# Substitutions in an antibody Fv against a Marinilabiliaceae HEAT repeat-containing protein

Target, a HEAT repeat-containing protein from Marinilabiliaceae: MDWQYQLDKLFETVSKEEVVLFISSHPGEIPNMIKIIKQSSEKSAWRAAWIIDLIYRDKPSLIKPYIKELLNILLETPYNGVRRSLLKIIQSEPPSATEDGRLLDKCFRWIVSPTIPTAVRVHAMHYISQLLPSYPELKNEFILCLETALNDENKGIKTKARNLLKQIEQVGVP

Starting Fv, numbered sequentially along each chain: VH: QVQLQQSGAELVRPGTSVKVSCKASGYTFSFYVYEWIKQRPGQGLEWIGVINAYFNKTNYNEKFRVKATLTADKSSSTAYMQLSSLTSDDSAVYFCARDFLEYWGQGTLVTVSA VL: DIVMTQAAPSVPVTPGESVSISCRSSKSLLNSDGFNELFWFLQRPGQSPQVLIYRATIRLSGVPDRFSGSGSGTAFTLRISRVEAEDVGVYYCMQDLKFPYTFGSGTRLEIK

The two are predicted to dock like this:
């Protein structure tokens, strides 16, 4: 039986935390999980992305070999649940491993879009903020983006934007 | 090659208990779930329950919750089903299966005689 | 519990011809992802059951393409084209949408 069926049925007997432990104990199955994220229906794709994020939080060394592949999936996925999990992973990695102009452009657009989930918008702010030391020319555009976000109805968006604006002032990024 | 070898036929008295074994070979035992199925002569199939050998977690058909106890022993690569307080209604062939019914053992005949 | 019904206890067939076996469930087997959670098994004389079809339409690897599953919701069909002698046995449907998993009563395929 295919891997999608087997994963779906495993959730009937064990929790998501137990699935994470199982896959972490069988790291050769991680490529099969990533294939599900890329190729499957929305529910299966976000569930698999969620498991990959949980593995990353527990044992990041198991996921680090796949960061470039996950970044490419993040650029192409239409699913907000997948975006949330993958961008959370990507923004947790060093900028040298994750810098990508296409992702940068998407992140600028996501931050100001009210149709994008709050968690994705917050992760996008964090991603760009990590690039500023290496790409100080982004500073002015990012400040304008964050100032727009201060007017957002969502308190989480406003708080993140305020904190980042304060950090930019304190560090004196050129 | 996946193989599930079940223990041999049992002839037992009412009111006693019996333990049926299901020994796995050709793979790592603890990585899978094991399911148990009852088939009475000339009758259909009944699902008894499942054990996840990695986490030692079970789910039972409520009909069998008191009758059957599922266990797994990683050191012997063997899943077990114990049937208690046997009656003639428990006379059947019992199958173990792996991986959500994809692979089946050969069956174990249990006969409860007065 | 979801009740699985196979109305025909037996179906006679002439070798080389096709046959259909029906199964109905007391509730829809369609899950939230759009899959129908239904198995078809064959139990040959003196043998353990073996999976033919899962999720109503997907053949297990190694199962001949003359076996096909169809249907959705509460009504399902197993079709066997060009029936061979080795196809003799009892065919069971089973739902795996929710615990407890439940089987149909079986349909015996008999060669005339």
């Amino acid at each position: 039986m295919d891997w999608q069926y087997q994963l779906d049925k495993l959730f009937e007997t064990v929790s998501k935390e137990e699935v994470v432990l199982f896959i972490s104990s069988h790291p050769g199955e991680i490529p099969n999980m990533i294939k599900i994220i890329k190729q499957s229906s929305e529910k299966s794709a976000w569930r698999a992305a969620w498991i990959i994020d949980l593995i990353y939080r527990d044992k990041p060394s198991l996921i680090k070999p796949y960061i470039k592949e996950l970044l490419n999936i993040l650029l192409e996925t239409p699913y907000n649940g997948v975006r949330r999990s993958l961008l959370k992973i990507i923004q947790s990695e060093p900028p040298s491993a994750t810098e990508d102009g296409r992702l940068l452009d998407k992140c600028f657009r996501w931050i100001v879009s009210p149709t994008i989930p709050t968690a994705v918008r917050v992760h996008a702010m964090h991603y760009i903020s990590q690039l500023l030391p290496s790409y100080p020319e982004l500073k002015n555009e990012f400040i304008l983006c964050l100032e727009t976000a201060l007017n957002d109805e969502n308190k989480g968006i406003k708080t993140k934007a305020r904190n980042l604006l304060k950090q930019i002032e304190q560090v004196g990024v050129p | 090659q996946v193989q599930l070898q079940q223990s041999g036929a049992e002839l037992v008295r009412p009111g006693t208990s019996v333990k049926v074994s299901c020994k796995a070979s050709g793979y790592t035992f603890s990585f899978y779930v094991y399911e148990w199925i009852k088939q009475r002569p000339g009758q259909g199939l009944e699902w008894i329950g499942v054990i996840n050998a990695y986490f030692n977690k079970t789910n039972y058909n409520e009909k069998f919750r008191v009758k059957a106890t599922l266990t797994a022993d990683k050191s012997s690569s063997t899943a077990y089903m114990q049937l208690s307080s046997l009656t003639s209604d428990d006379s059947a062939v019992y199958f173990c299966a792996r991986d959500f019914l994809e692979y089946w053992g050969q069956g174990t005949l249990v006969t409860v005689s007065a | 519990d979801i009740v699985m019904t196979q109305a025909a206890p037996s179906v006679p067939v002439t070798p080389g011809e096709s046959v259909s076996i029906s199964c109905r469930s007391s509730k829809s087997l369609l899950n939230s992802d759009g899959f129908n959670e239904l198995f078809w098994f064959l139990q040959r004389p003196g043998q353990s059951p073996q999976v033919l079809i899962y999720r109503a339409t997907i053949r297990l690897s190694g199962v001949p393409d003359r076996f096909s599953g169809s249907g959705s919701g509460t009504a399902f069909t197993l079709r066997i084209s060009r029936v061979e002698a080795e196809d003799v046995g009892v065919y069971y449907c089973m739902q795996d949408l929710k615990f407890p998993y439940t089987f149909g009563s079986g349909t015996r395929l008999e060669i005339k």

Every structure and outcome here is a computed prediction, not a laboratory measurement.

## 1. Light-chain Y54L

The light-chain Y54L mutant is predicted to lose much of its affinity and is dropped. This framework tyrosine lies against target M1 and Y5 and hydrogen-bonds to the side chain and backbone of target D2. Leucine has neither ring nor hydroxyl, which may explain why the mutant cannot be placed reliably on the target.

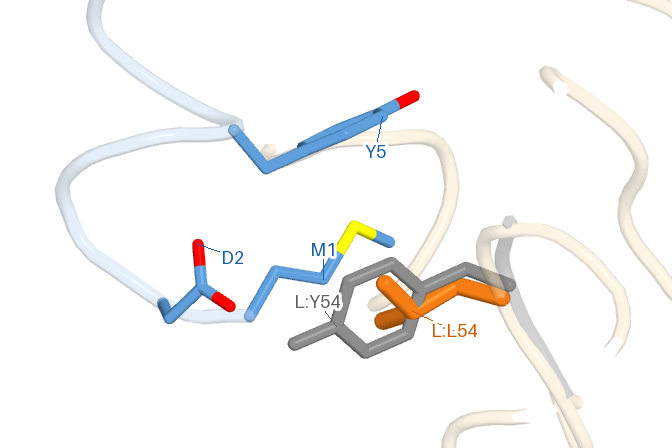
Light-chain Y54L laid onto the parent pose beside target M1, D2 and Y5, with the old side chain gray, the new one orange and target residues blue. Here and below, any dashes link polar atoms that lie close in one sampled model; the text counts only contacts that most of the models share.

## 2. Heavy-chain F29S, N52M and N59R

Heavy-chain F29S, N52M and N59R together tighten the predicted hold, giving a new parent sequence. In CDR-H2, N52 contacts target V14, whereas M52 reaches target L10 and T13. R59 rests against target T13, which N59 only brushes. In CDR-H1, position 29 goes from no steady contact to grazing target Q6. The longer CDR-H2 side chains plausibly improve packing, but no substitution can take individual credit.

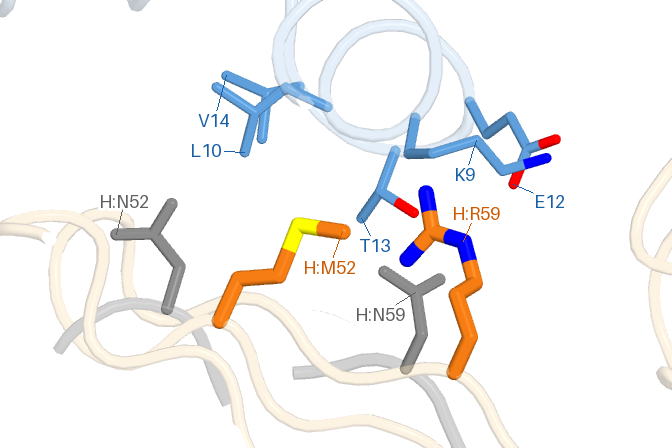
Heavy-chain N52M and N59R with target K9, L10, E12, T13 and V14.

## 3. Heavy-chain F100V

With heavy-chain F100V, the Fv is expected to bind better than the parent sequence, and the substitution is kept. In CDR-H3, phenylalanine contacts target Q6, K9 and L10, while valine sits against target Y5 and K9. Heavy-chain F31 also gains target Q6 and L7, and heavy-chain Y32 gains target F22, although some other contacts lapse. The smaller residue may let CDR-H1 settle against the target helices.

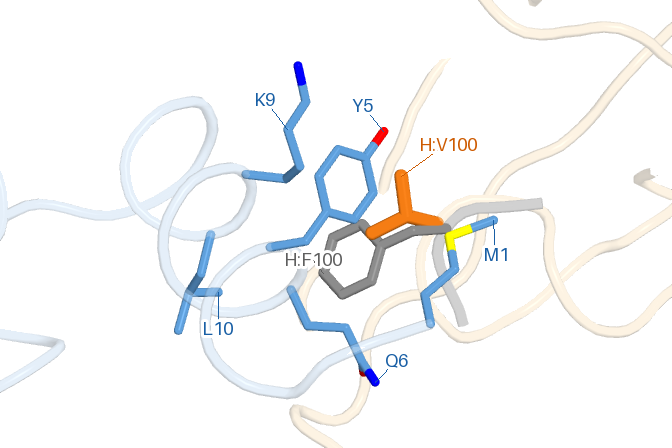
Heavy-chain F100V with target M1, Y5, Q6, K9 and L10.

## 4. Light-chain F35Y

The light-chain F35Y mutant keeps about the same predicted affinity and is not carried forward. In the parent sequence, this CDR-L1 phenylalanine has no consistent partner, and tyrosine only skims target Q4. The added hydroxyl seems to have little to do.

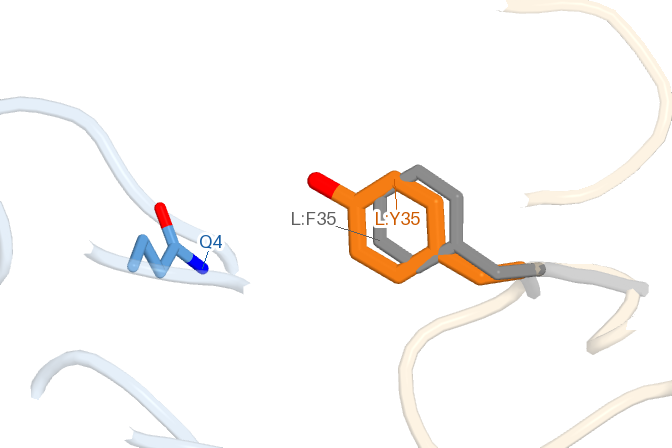
Light-chain F35Y with target Q4.

## 5. Heavy-chain S29F and light-chain D96Y

Heavy-chain S29F with light-chain D96Y leaves the modelled hold far looser, so the parent sequence stays. In CDR-L3, D96 hydrogen-bonds to target Y5 and forms a salt bridge with target K9. Tyrosine loses both, retaining only packing and a backbone hydrogen bond to that lysine. Light-chain Y54 also loses its bonds to target D2, while heavy-chain position 29 gives up a faint contact with target E29. The missing polar interactions are a likely cause, though this mutant cannot separate the two substitutions.

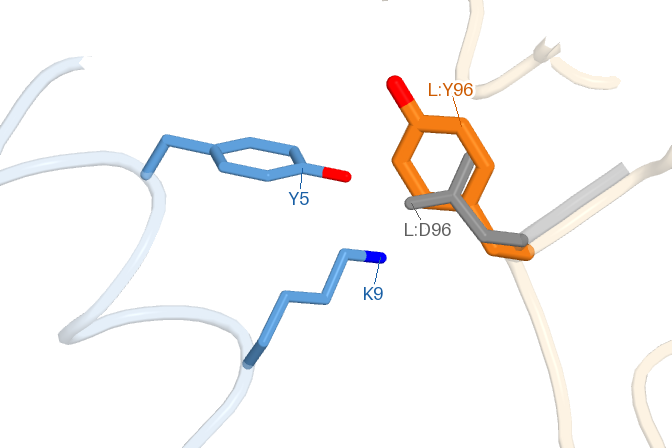
Light-chain D96Y with target Y5 and K9.

## 6. Light-chain E37D

Light-chain E37D is predicted to bind on par with the parent sequence and is not adopted. Here the CDR-L1 glutamate only grazes target Y5 and K9, and aspartate still grazes the lysine. Shortening a marginal side chain while preserving its charge appears to cost little.

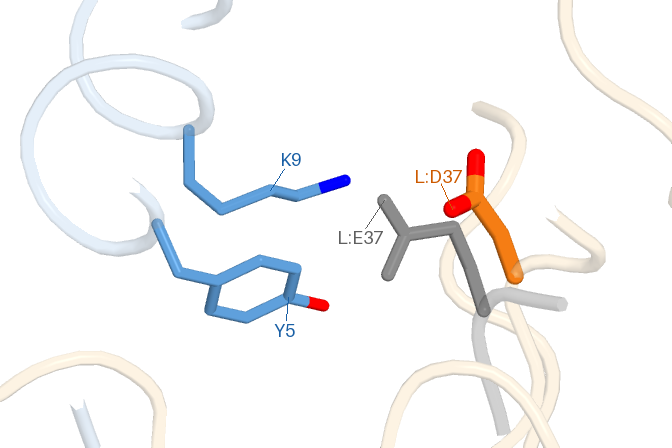
Light-chain E37D with target Y5 and K9.

## 7. Heavy-chain R59K

The heavy-chain R59K mutant roughly retains its computed affinity, and arginine stays. Both side chains lie against target T13, but lysine lacks arginine's hydrogen bond to that residue's backbone. This suggests that the bond is dispensable when a long, basic side chain preserves the packing.

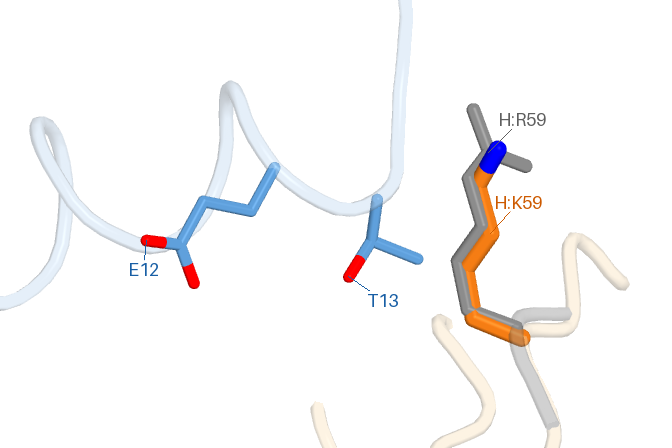
Heavy-chain R59K with target E12 and T13.

## 8. Heavy-chain S29K

Heavy-chain S29K greatly loosens the predicted hold and is discarded. Serine lightly touches target E29, but lysine lies against target W3 instead of pairing with that acid. CDR-H2 contacts rearrange too, with heavy-chain M52 losing target V14 and F22. A long, charged side chain may unsettle this largely hydrophobic patch.

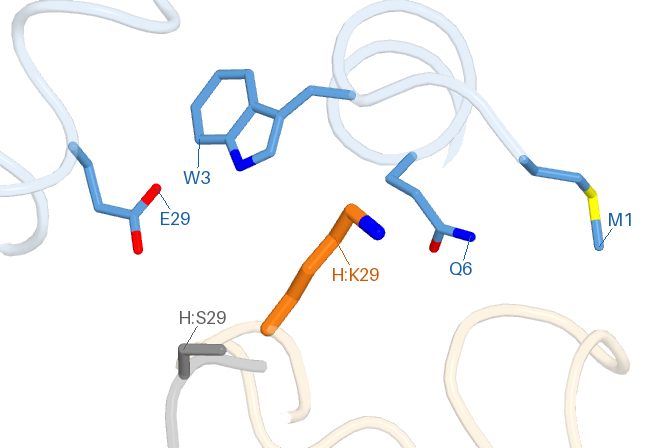
Heavy-chain S29K with target M1, W3, Q6 and E29.

## 9. Heavy-chain F31W

Heavy-chain F31W is expected to give a much poorer binder, so phenylalanine stays. F31 nestles among target W3, Q6, L7, L10 and F22, and tryptophan loses Q6 and L7 from that set. Heavy-chain Y32 and M52 both lose target F22 as well. The larger ring probably fits this site poorly and displaces its neighbours.

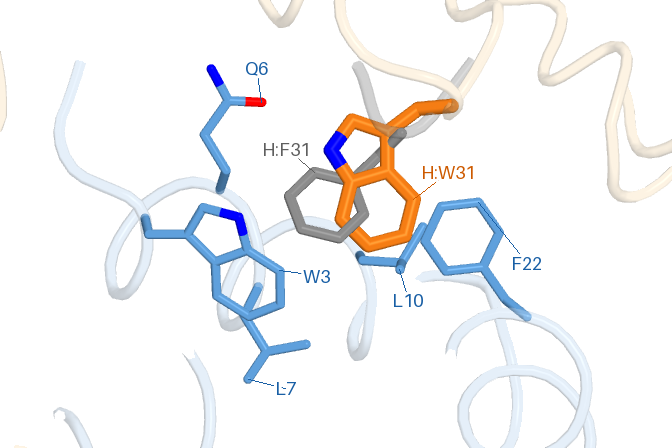
Heavy-chain F31W with target W3, Q6, L7, L10 and F22.

## 10. Heavy-chain S30D

The heavy-chain S30D mutant suffers a large drop in predicted affinity and is set aside. Serine sits at the edge of target F22, whereas aspartate contacts target I36 in an altered pose. Heavy-chain Y32 and M52 come away from target F22, and heavy-chain F31 from target Q6. A carboxylate is costly to shield from water, which may disfavor it beside this aromatic surface.

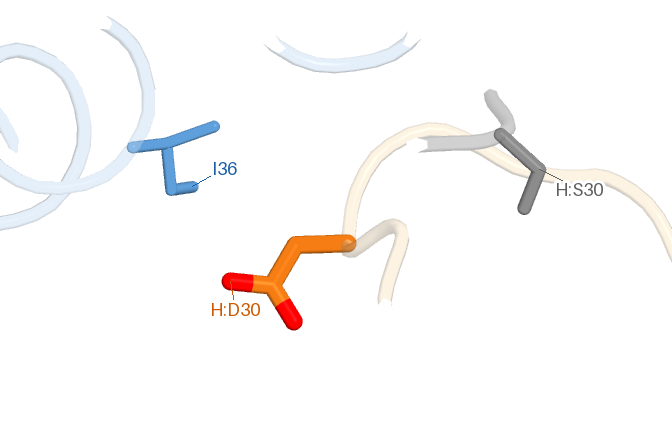
Heavy-chain S30D with target I36, showing the parent Fv laid onto the new pose.

## 11. Heavy-chain S29F and S30T

Heavy-chain S29F and S30T make the modelled hold tighter, and this mutant becomes the parent sequence. Where S29 only brushes target E29, the restored phenylalanine contacts target F22, H26 and E29. T30, like serine, just grazes target F22. The new aromatic packing is a plausible explanation, but neither substitution is tested alone. F29 has no steady contact in the starting Fv or in mutant 5, so its role seems to depend on the surrounding sequence.

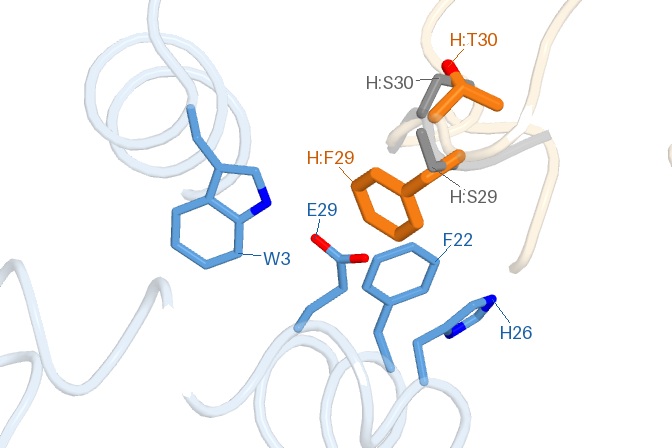
Heavy-chain S29F and S30T with target W3, F22, H26 and E29.

## 12. Light-chain F35Y and E37D

With light-chain F35Y and E37D combined, predicted binding is about level with the parent sequence, and neither is kept. Position 35 has no stable contact before or after, and position 37 stays marginal, near target K9. This agrees with their neutral results as single substitutions.

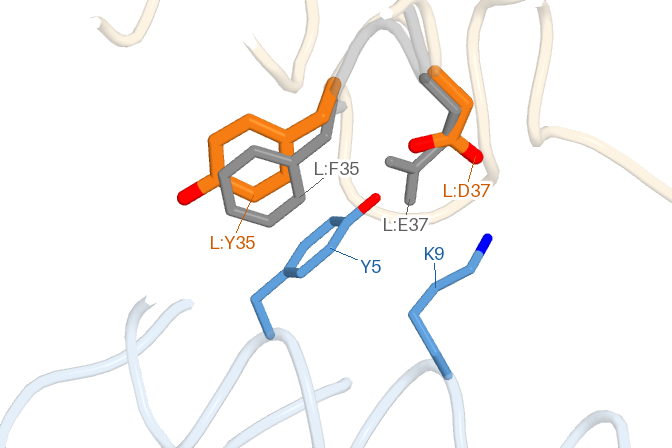
Light-chain F35Y and E37D with target Y5 and K9.

## 13. Light-chain E37D and D96Y

The mutant carrying light-chain E37D and D96Y loses a great deal of predicted affinity and is rejected. No dependable pose emerges, so its contacts cannot be read. In the parent sequence, light-chain D96 bonds to target Y5 and K9, which light-chain E37 merely skims. Since E37D is tolerated elsewhere, suspicion falls on D96Y.

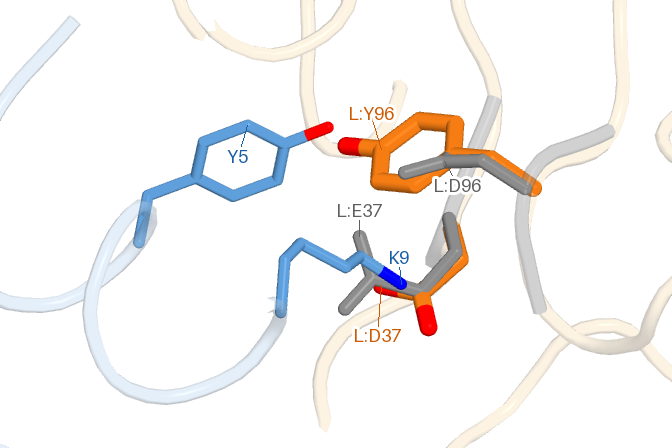
Light-chain E37D and D96Y with target Y5 and K9.

## 14. Light-chain D96Y

Light-chain D96Y alone leaves the computed hold far looser, and the parent sequence stands. The pose is again uncertain, but this substitution is now shown to be enough for the predicted loss. Bulky, neutral tyrosine probably cannot replace a compact acid that engages both target Y5 and K9.

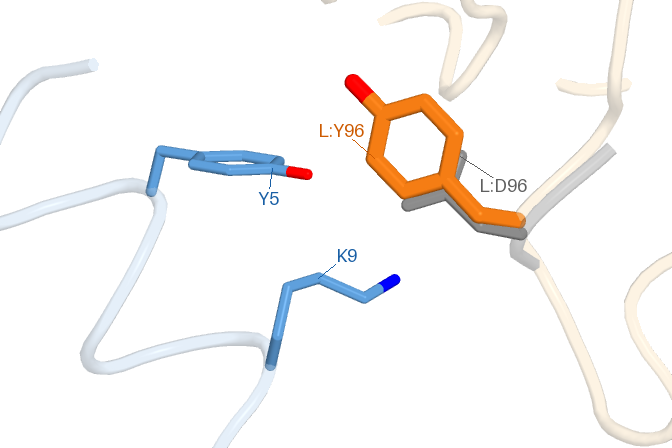
Light-chain D96Y with target Y5 and K9.

## What the predictions favor

The best design is mutant 11, predicted to bind far better than the starting Fv, with a confidently modelled interface. It carries heavy-chain S30T, N52M, N59R and F100V, with F29 restored and the light chain unchanged.

Final sequence: VH: QVQLQQSGAELVRPGTSVKVSCKASGYTFTFYVYEWIKQRPGQGLEWIGVIMAYFNKTRYNEKFRVKATLTADKSSSTAYMQLSSLTSDDSAVYFCARDVLEYWGQGTLVTVSA VL: DIVMTQAAPSVPVTPGESVSISCRSSKSLLNSDGFNELFWFLQRPGQSPQVLIYRATIRLSGVPDRFSGSGSGTAFTLRISRVEAEDVGVYYCMQDLKFPYTFGSGTRLEIK

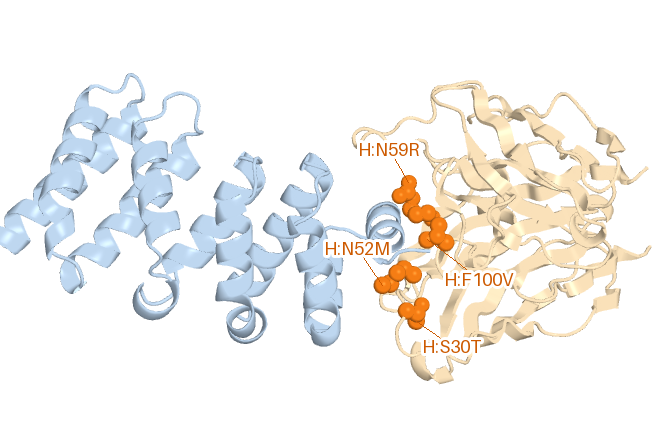
The whole final complex, with the target pale blue, the binder pale orange and side chains that differ from the start as orange spheres.

On the heavy chain, the predictions favor well-fitted hydrophobic packing around target L10 and F22. That means phenylalanine rather than tryptophan at 31, with valine rather than phenylalanine at 100. Heavy-chain F29, T30, M52 and R59 are supported as parts of combinations, and lysine also serves at 59. Heavy-chain Y32, Y54 and F55 add aromatic contacts with target F22, and heavy-chain K57 pairs with target E18, though these go untested.

On the light chain, they favor tyrosine at 54 to engage target M1, D2 and Y5, and aspartate at 96 to bond with target Y5 and K9. Conservative substitutions at light-chain 35 and 37 make little difference. The substitutions predicted to do harm are light-chain Y54L and D96Y, which remove polar anchors, and heavy-chain S29K, S30D and F31W, which bring charge or extra bulk to the hydrophobic patch.